# Nanobody mutants against a secreted Paracoccaceae protein

The target was a secreted protein from Paracoccaceae, or possibly one domain of it.

Target sequence: MRIAALIALVASPALGADDRPLSAEAFAALTTGRTITYSSGGIYYGTEQYLPGRRVIWTFGDYCQEGRWDARDDMICFTYEDDEAPSCWIFRRRADGLAAWDDDDPEGEPLVSTYQSRAPMACGPEVGV

Starting nanobody, numbered sequentially: QVQLQESGGGLVQAGGSLRLSCTYSGQTSSIFLMGWFRQAPGKERETVATIEMSDGLTQYADAVKGRFTISRDNAKDTVYLEMNSLKPEDTAVYYCASRRSSGPFASYDNWGQGTQVTVSS

Here is the predicted structure of the unmutated complex.
Amino acid sequence: MRIAALIALVASPALGADDRPLSAEAFAALTTGRTITYSSGGIYYGTEQYLPGRRVIWTFGDYCQEGRWDARDDMICFTYEDDEAPSCWIFRRRADGLAAWDDDDPEGEPLVSTYQSRAPMACGPEVGV
Amino acid sequence: QVQLQESGGGLVQAGGSLRLSCTYSGQTSSIFLMGWFRQAPGKERETVATIEMSDGLTQYADAVKGRFTISRDNAKDTVYLEMNSLKPEDTAVYYCASRRSSGPFASYDNWGQGTQVTVSS
Repeated sequence: MRIAALIALVASPALGADDRPLSAEAFAALTTGRTITYSSGGIYYGTEQYLPGRRVIWTFGDYCQEGRWDARDDMICFTYEDDEAPSCWIFRRRADGLAAWDDDDPEGEPLVSTYQSRAPMACGPEVGV
Repeated sequence: QVQLQESGGGLVQAGGSLRLSCTYSGQTSSIFLMGWFRQAPGKERETVATIEMSDGLTQYADAVKGRFTISRDNAKDTVYLEMNSLKPEDTAVYYCASRRSSGPFASYDNWGQGTQVTVSS
């Protein structure tokens, strides 16, 4: 019982995973149900909760903002309710999270995820009233 | 809309100091976050420092911590970058930018024209 050749198959996942832009399905699988924090160059950039139906929630302070994402080609495009123009990003998988490059700012540093959880964003006036 | 104009760049010797200014005008109450960025020839533009306009929270890139200070003067509608202990590696075009949207995948939507900082050895 020497099926050594079978193992080689499984081992090669690392080669194919890190260089490909995430599809809509892969992005949804990695994000939906999570709240993810992103940084750029070590500086906090933002925290976003991902909901079913390609919806997102974002907050600064006590007030939450809503948005949506859609896929276009090999990009994930976000539209937030306080900004009508979509922003499109190329997402790639990393060992411990995600990295994203802004399609409209190719000279900029990528965003990288630095923390994630299943905790929802704290939203609204329920606190402090 | 928001307009941004940088000033204060120039030539300075290593170990010297320089203060950059970014004057903002227009719909300034809509500005959520302002930042200083820099780009050296052949390199990516990188974040240097940011300041949240509502509460004054600042963040710095590791390369400039302890040497650079971002601050604001609400009376003059100006954000500053005080640069101390300058090194030749700090040579770059410095830009200020503002971000209106709180969404993490919203881009910086207003940029200044940039000001050159050159640090000679």

All structures and outcomes here came from prediction, and none was measured experimentally.

## CDR3 and CDR2

The first mutant was A106P, made on the starting nanobody as template. A106, in CDR3, rested against the target's Y80. The predicted effect on binding was unfavorable. No reliable pose emerged, perhaps because proline restricted the loop's backbone at this position.

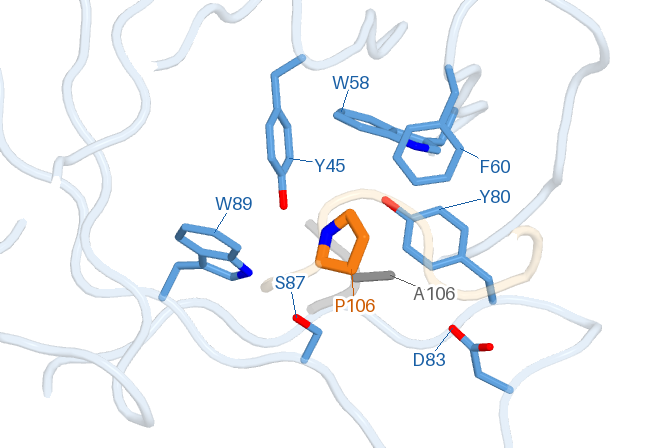
A106P (old side chain gray, new orange) is shown with target residues including Y45, Y80 and W89 (blue). Only one of the repeated predictions is pictured each time, with dashes for its possible hydrogen bonds; the description keeps to bonds found in a majority of the models.

Next came T50W+Q59L+F105E. In CDR2, T50 grazed the target's I43, while Q59 lay against target I43 and Y44 and hydrogen-bonded to the latter's backbone. F105, in CDR3, sat in a pocket of target Y38, F78, Y80, W89, F91 and L111, its backbone hydrogen-bonded to target Y80, S87 and W89. Modelled binding was far weaker than the template's, and the pose was uncertain. A charge in that aromatic pocket was a plausible cause, though the mutations were not separated.

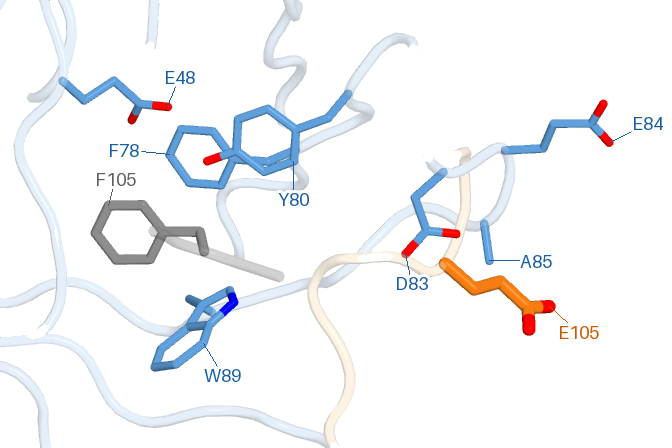
F105E is laid onto the template's pose, with target F78, Y80 and W89.

F105W enlarged the ring in the same pocket. Predicted binding resembled the template's, which was kept. W105 retained the hydrophobic contacts, reached target E48 and W58, and hydrogen-bonded to target E48 and Y80. However, the old backbone bonds to target S87 and W89 disappeared, and the binder's S102 and P104 lost some contacts. Gains and losses may have cancelled.

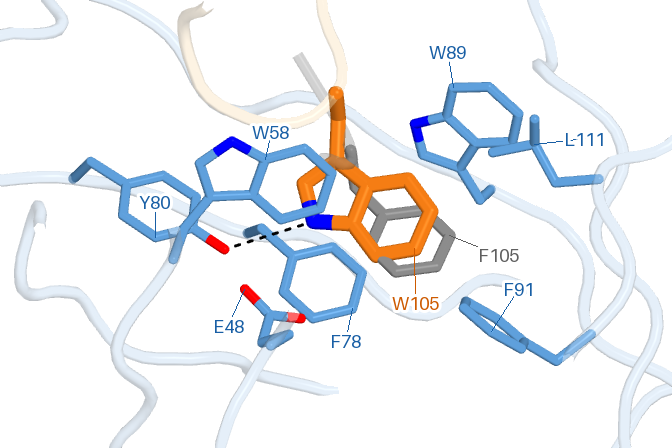
F105W is shown with target E48, W58, Y80 and W89.

R99V+P104D+F105L altered the pocket residue and two other CDR3 positions. R99 leaned on the target's Y45, and P104 fitted against target G46, E48, W58 and Y80. Affinity was expected to fall sharply. With no dependable pose, the cause stayed open, although aspartate beside the target's acidic E48 was one suspect.

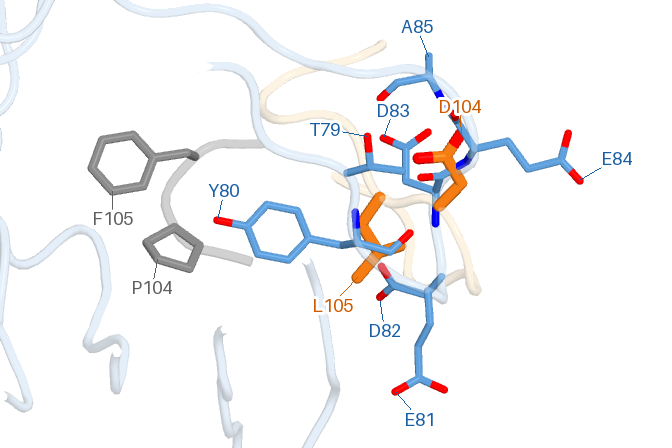
F105L and P104D are laid onto the template's pose, with target Y80, D82 and D83.

Q59W+S102M replaced the CDR2 contact with target I43 and Y44, along with a CDR3 serine that touched target W58 and F60 and hydrogen-bonded to W58. The prediction called for reduced binding, and the complex could not be placed with confidence. Either larger side chain might have crowded its site.

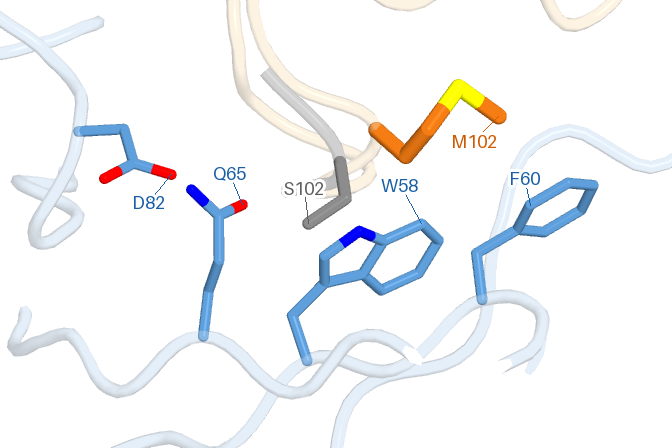
S102M is shown with target W58, F60 and Q65.

Q59V+R99N+R100S changed the residues facing target Y44 and Y45, plus R100, which formed a salt bridge with target D83. The computed effect was strongly unfavorable, leaving no trustworthy pose. The shorter side chains may have failed to reach their partners, but no single mutation could be blamed.

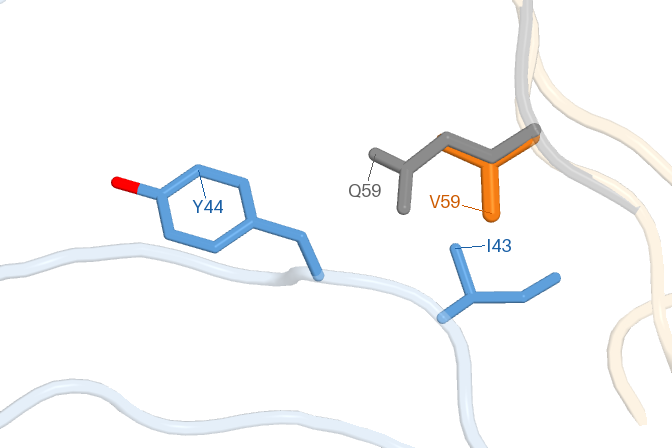
Q59V is laid onto the template's pose, with target I43 and Y44.

## The middle of CDR3

R100N+S102L replaced the arginine paired with target D83 and the serine beside target W58 and F60. Modelled binding was about as strong as in the template, which stayed. N100 made no lasting contact, and the binder's F32 lost touch with target F60. L102 kept the backbone hydrogen bond to target W58 and lay against target W58, F60 and Y63. The salt bridge seemed dispensable, unless leucine's contacts offset its loss.

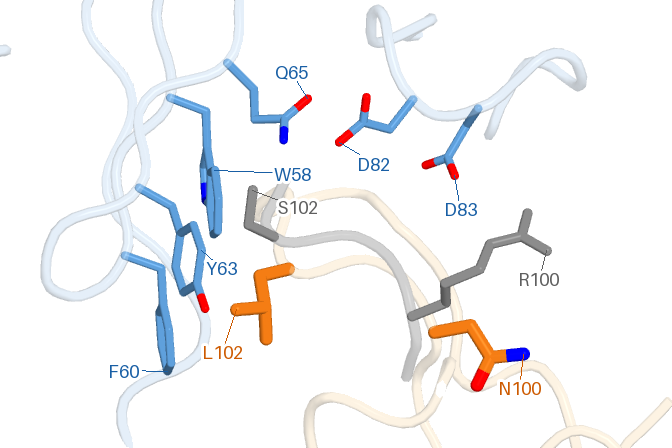
S102L and R100N are shown with target W58, F60, Y63 and D83.

P104D, now alone, removed the proline nestled against target G46, E48, W58 and Y80. Predicted binding trailed the template's, with no settled pose. Proline probably both shaped the loop and offered a nonpolar surface to the aromatic rings, whereas aspartate would have brought a like charge near target E48.

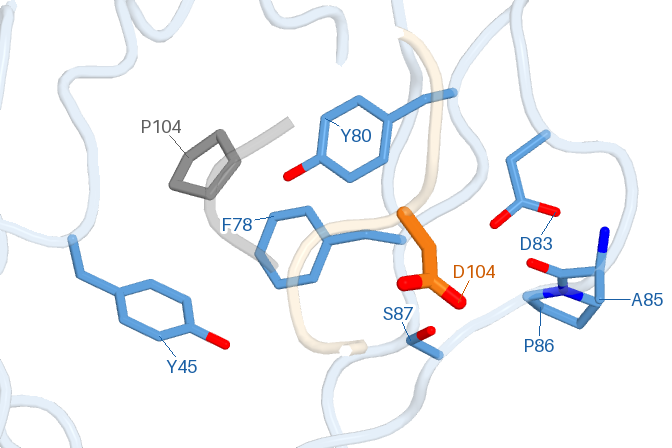
P104D is laid onto the template's pose, with target F78, Y80 and D83.

F105D swapped the ring in the target's aromatic pocket for a short acid. Affinity was expected to drop steeply, and no convincing pose was found. This single mutation pointed to the pocket as an anchor: aspartate would have left it largely empty and shed water with no opposite charge to compensate.

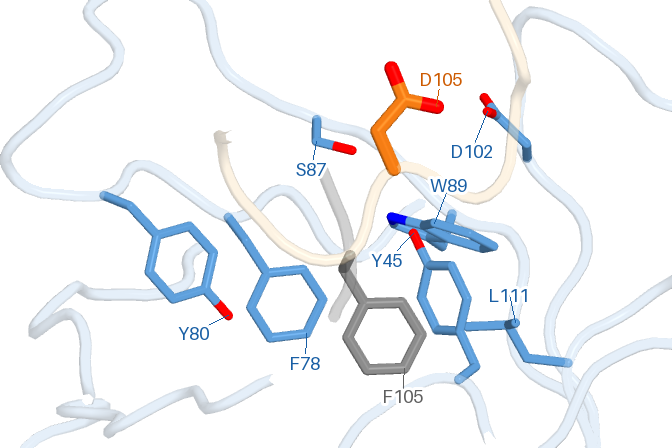
F105D is shown with target F78, Y80, W89 and L111.

R99N+F105V shortened both the side chain on target Y45 and the one in the pocket. The prediction was for greatly reduced binding, without a reliable pose. Valine was hydrophobic but perhaps too short to fill the site, though R99N could also have contributed.

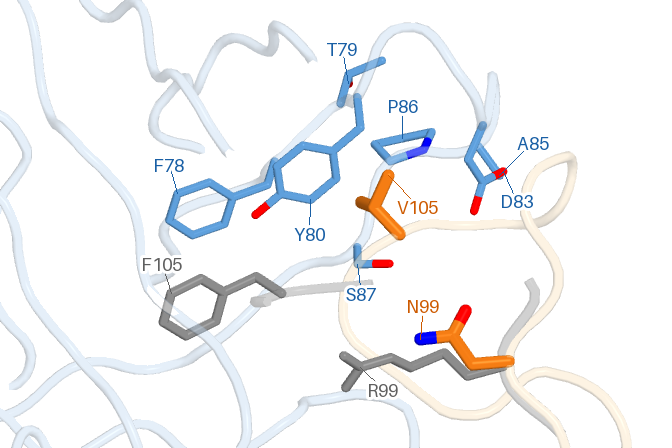
F105V and R99N are laid onto the template's pose, with target F78, Y80 and S87.

F105R+S107D changed the pocket residue and a serine that hydrogen-bonded to target D102. The modelled effect was highly unfavorable, and the pose was unresolved. Both mutations offered likely reasons, one placing a positive charge among hydrophobic residues and the other setting an acid beside an acid.

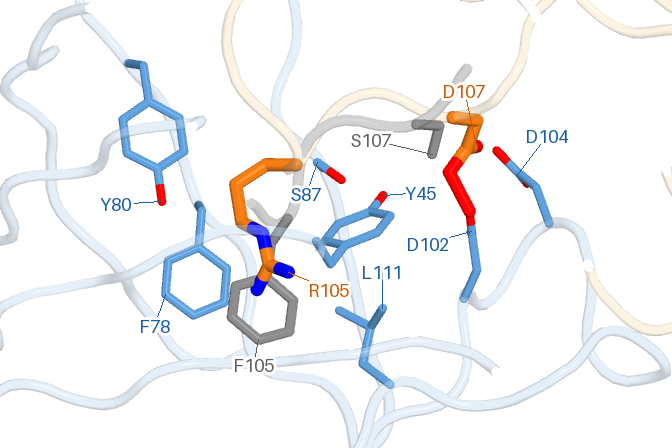
F105R and S107D are shown with target F78, Y80, D102 and D104.

F105S exchanged the ring that contacted target F78, Y80 and W89 for a small, neutral side chain. Computed binding was weaker than the template's, again with an uncertain pose. Since serine carried no charge, the loss of hydrophobic bulk appeared costly in itself.

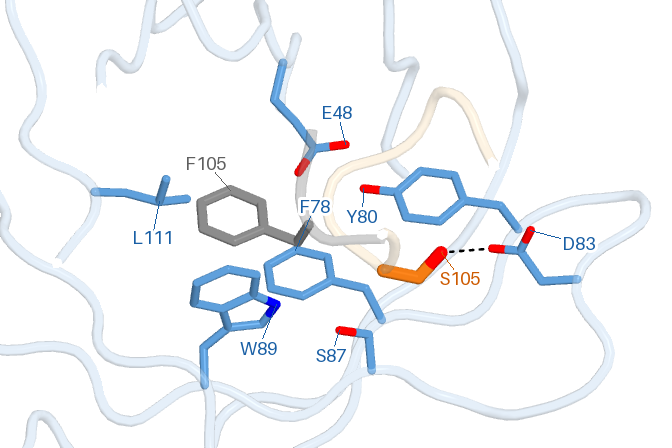
F105S is shown with target F78, Y80, W89 and L111.

## The CDR3 flanks and neighboring contacts

Y108W changed the aromatic residue near the end of CDR3 that rested on the target's Y45. Predicted binding far surpassed the template's, and this mutant became the template. W108 still contacted target Y45. Elsewhere, the binder's T47 gained a hydrogen bond to that tyrosine, its E44 reached target E109, and its F105 reached target A100, while S102 lost its hydrogen bonds to target W58. The broader ring may have covered the tyrosine better and reseated the binder, although the contacts did not fully explain so large a gain.

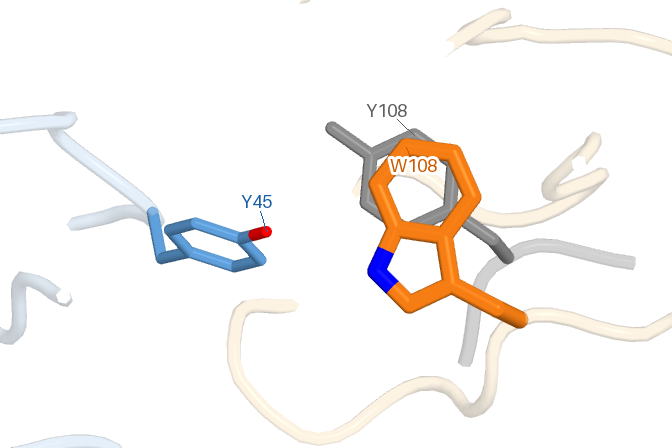
Y108W is shown with target Y45.

S102P was made on the Y108W template, where S102 still touched target W58. Affinity was expected to decrease. P102 contacted target W58 and Y63, so the contacts did not account for the loss. A backbone constraint ill suited to this version of the loop was one possibility.

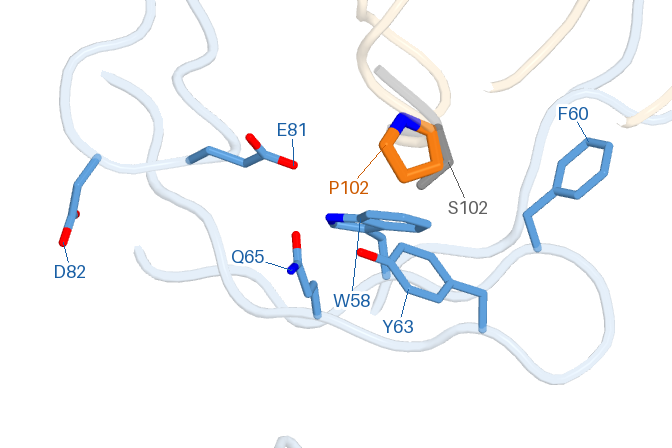
S102P is shown with target W58, F60 and Y63.

E52R+L57F+G103A followed. In CDR2, E52 lay against target F60 and L57 had no persistent contact; in CDR3, G103 only brushed target W58 and Y80. The prediction called for enhanced binding, and all three mutations entered the template. A103 now sat against both target rings, whereas R52 merely grazed target F60 and D62, and F57 made no lasting contact. The binder's E44 gained a hydrogen bond to target W101 and its F105 reached target E48, while P104 lost target Y80. Alanine's methyl group may have filled a small gap, but its contribution was not isolated.

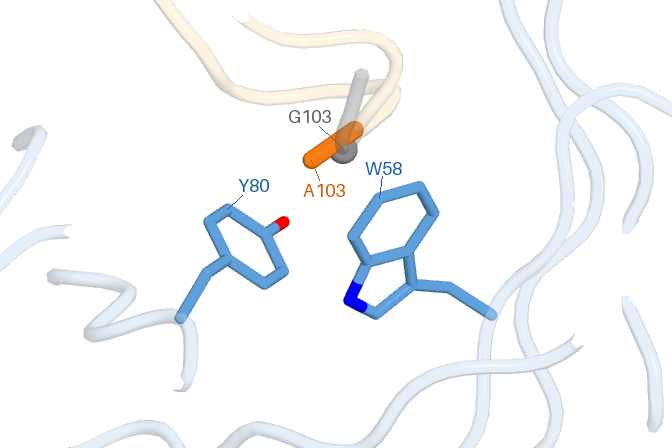
G103A is shown with target W58 and Y80.

R52Q+S102Y+S107D altered the arginine skimming target F60 and D62, the serine against target W58 and F60, and the serine bonded to target D102. The predicted effect was unfavorable. Q52 contacted target F60 and Y102 additionally reached target Y63, but the binder's F32 and L33 lost target F60, and its F105 lost target A100. D107 hydrogen-bonded to target S87 while sitting close to target D102 and D104. Repulsion from those acids plausibly outweighed the new contacts, though the other mutations may have shared the cost.

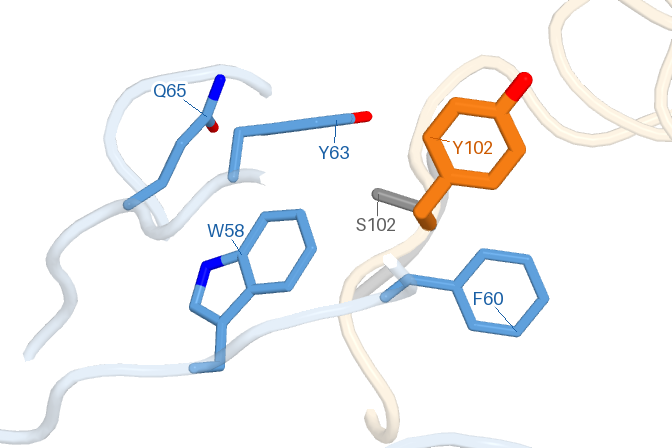
S102Y is shown with target W58, F60 and Y63.

S102P+F105M changed the serine against target W58 and F60 and the phenylalanine in the pocket. Modelled binding was stronger than the template's, and both mutations were carried forward. P102 kept the serine's partners. M105 contacted target Y38, F78, Y80, W89, F91 and L111, giving up target E48, A100 and the backbone bond to target S87. The binder's R99 gained a hydrogen bond to the backbone of target Y45, its S101 bonded to target D83, and its P104 reached target T47, while L33, E44 and E46 each lost a contact. Flexible methionine may have filled the pocket while letting the loop resettle. S102P alone had scored as a loss on an earlier template, so any benefit from it probably depended on its surroundings.

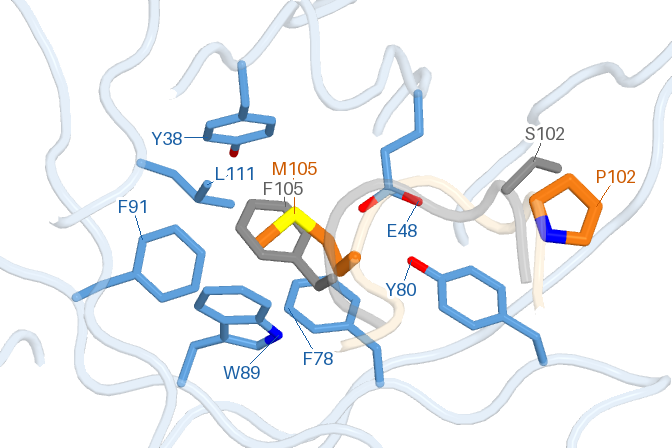
F105M and S102P are shown with target Y38, F78, Y80, W89 and F91.

S101A+P104M+S107D replaced the serines bonded to target D83 and D102, and the proline against target G46, T47, E48, W58 and Y80. Predicted binding fell far behind the template's, and no credible pose remained. Lost hydrogen bonds, a looser loop and acid repulsion could each have contributed.

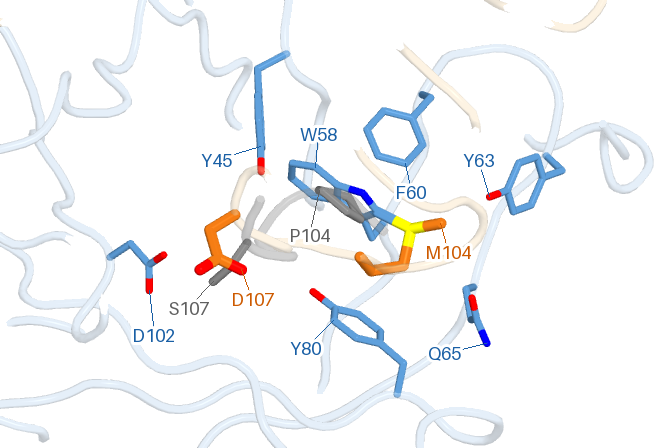
P104M and S107D are shown with target Y45, W58, Y80 and D102.

## What this target wants from a binder

The best design carried E52R+L57F+S102P+G103A+F105M+Y108W. It had a confidently modelled interface and far better predicted binding than the starting nanobody.

Final sequence: QVQLQESGGGLVQAGGSLRLSCTYSGQTSSIFLMGWFRQAPGKERETVATIRMSDGFTQYADAVKGRFTISRDNAKDTVYLEMNSLKPEDTAVYYCASRRSPAPMASWDNWGQGTQVTVSS

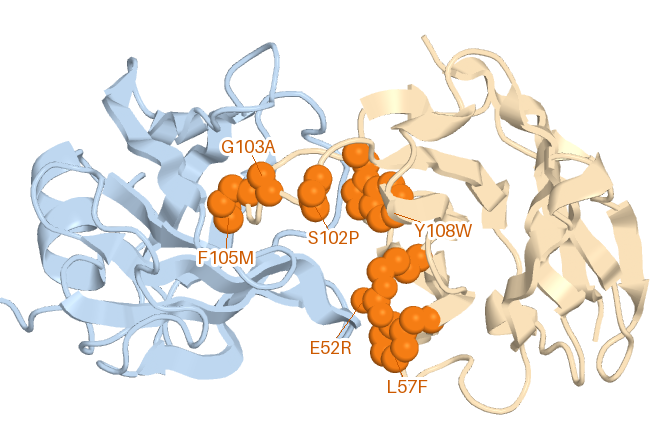
The final complex is shown with the target pale blue, the binder pale orange and the mutated side chains as orange spheres.

The predictions favored a sizeable hydrophobic side chain at binder position 105, inside the pocket of target Y38, F78, Y80, W89, F91 and L111. Phenylalanine, tryptophan and methionine were all accommodated; leucine and valine appeared only in unfavorable combinations. The clearest gain from a single mutation was tryptophan at 108, against target Y45.

Along target W58, F60 and Y80, the favored binder presented compact nonpolar residues, P102, A103 and P104, although the preference at 102 depended on context. It kept S101 and S107 as neutral hydrogen-bond partners for target D83 and D102, Q59 against target I43 and Y44, and R99 against target Y45. Its framework Q39 and R45, never mutated, held the target loop spanning D105 to E109.

The predictions argued against small polar or charged residues at binder position 105, aspartate at 104 and proline at 106. Every mutant that added an acid at 107, or replaced Q59 or R99, also fared worse, though those mutations were only seen in combination.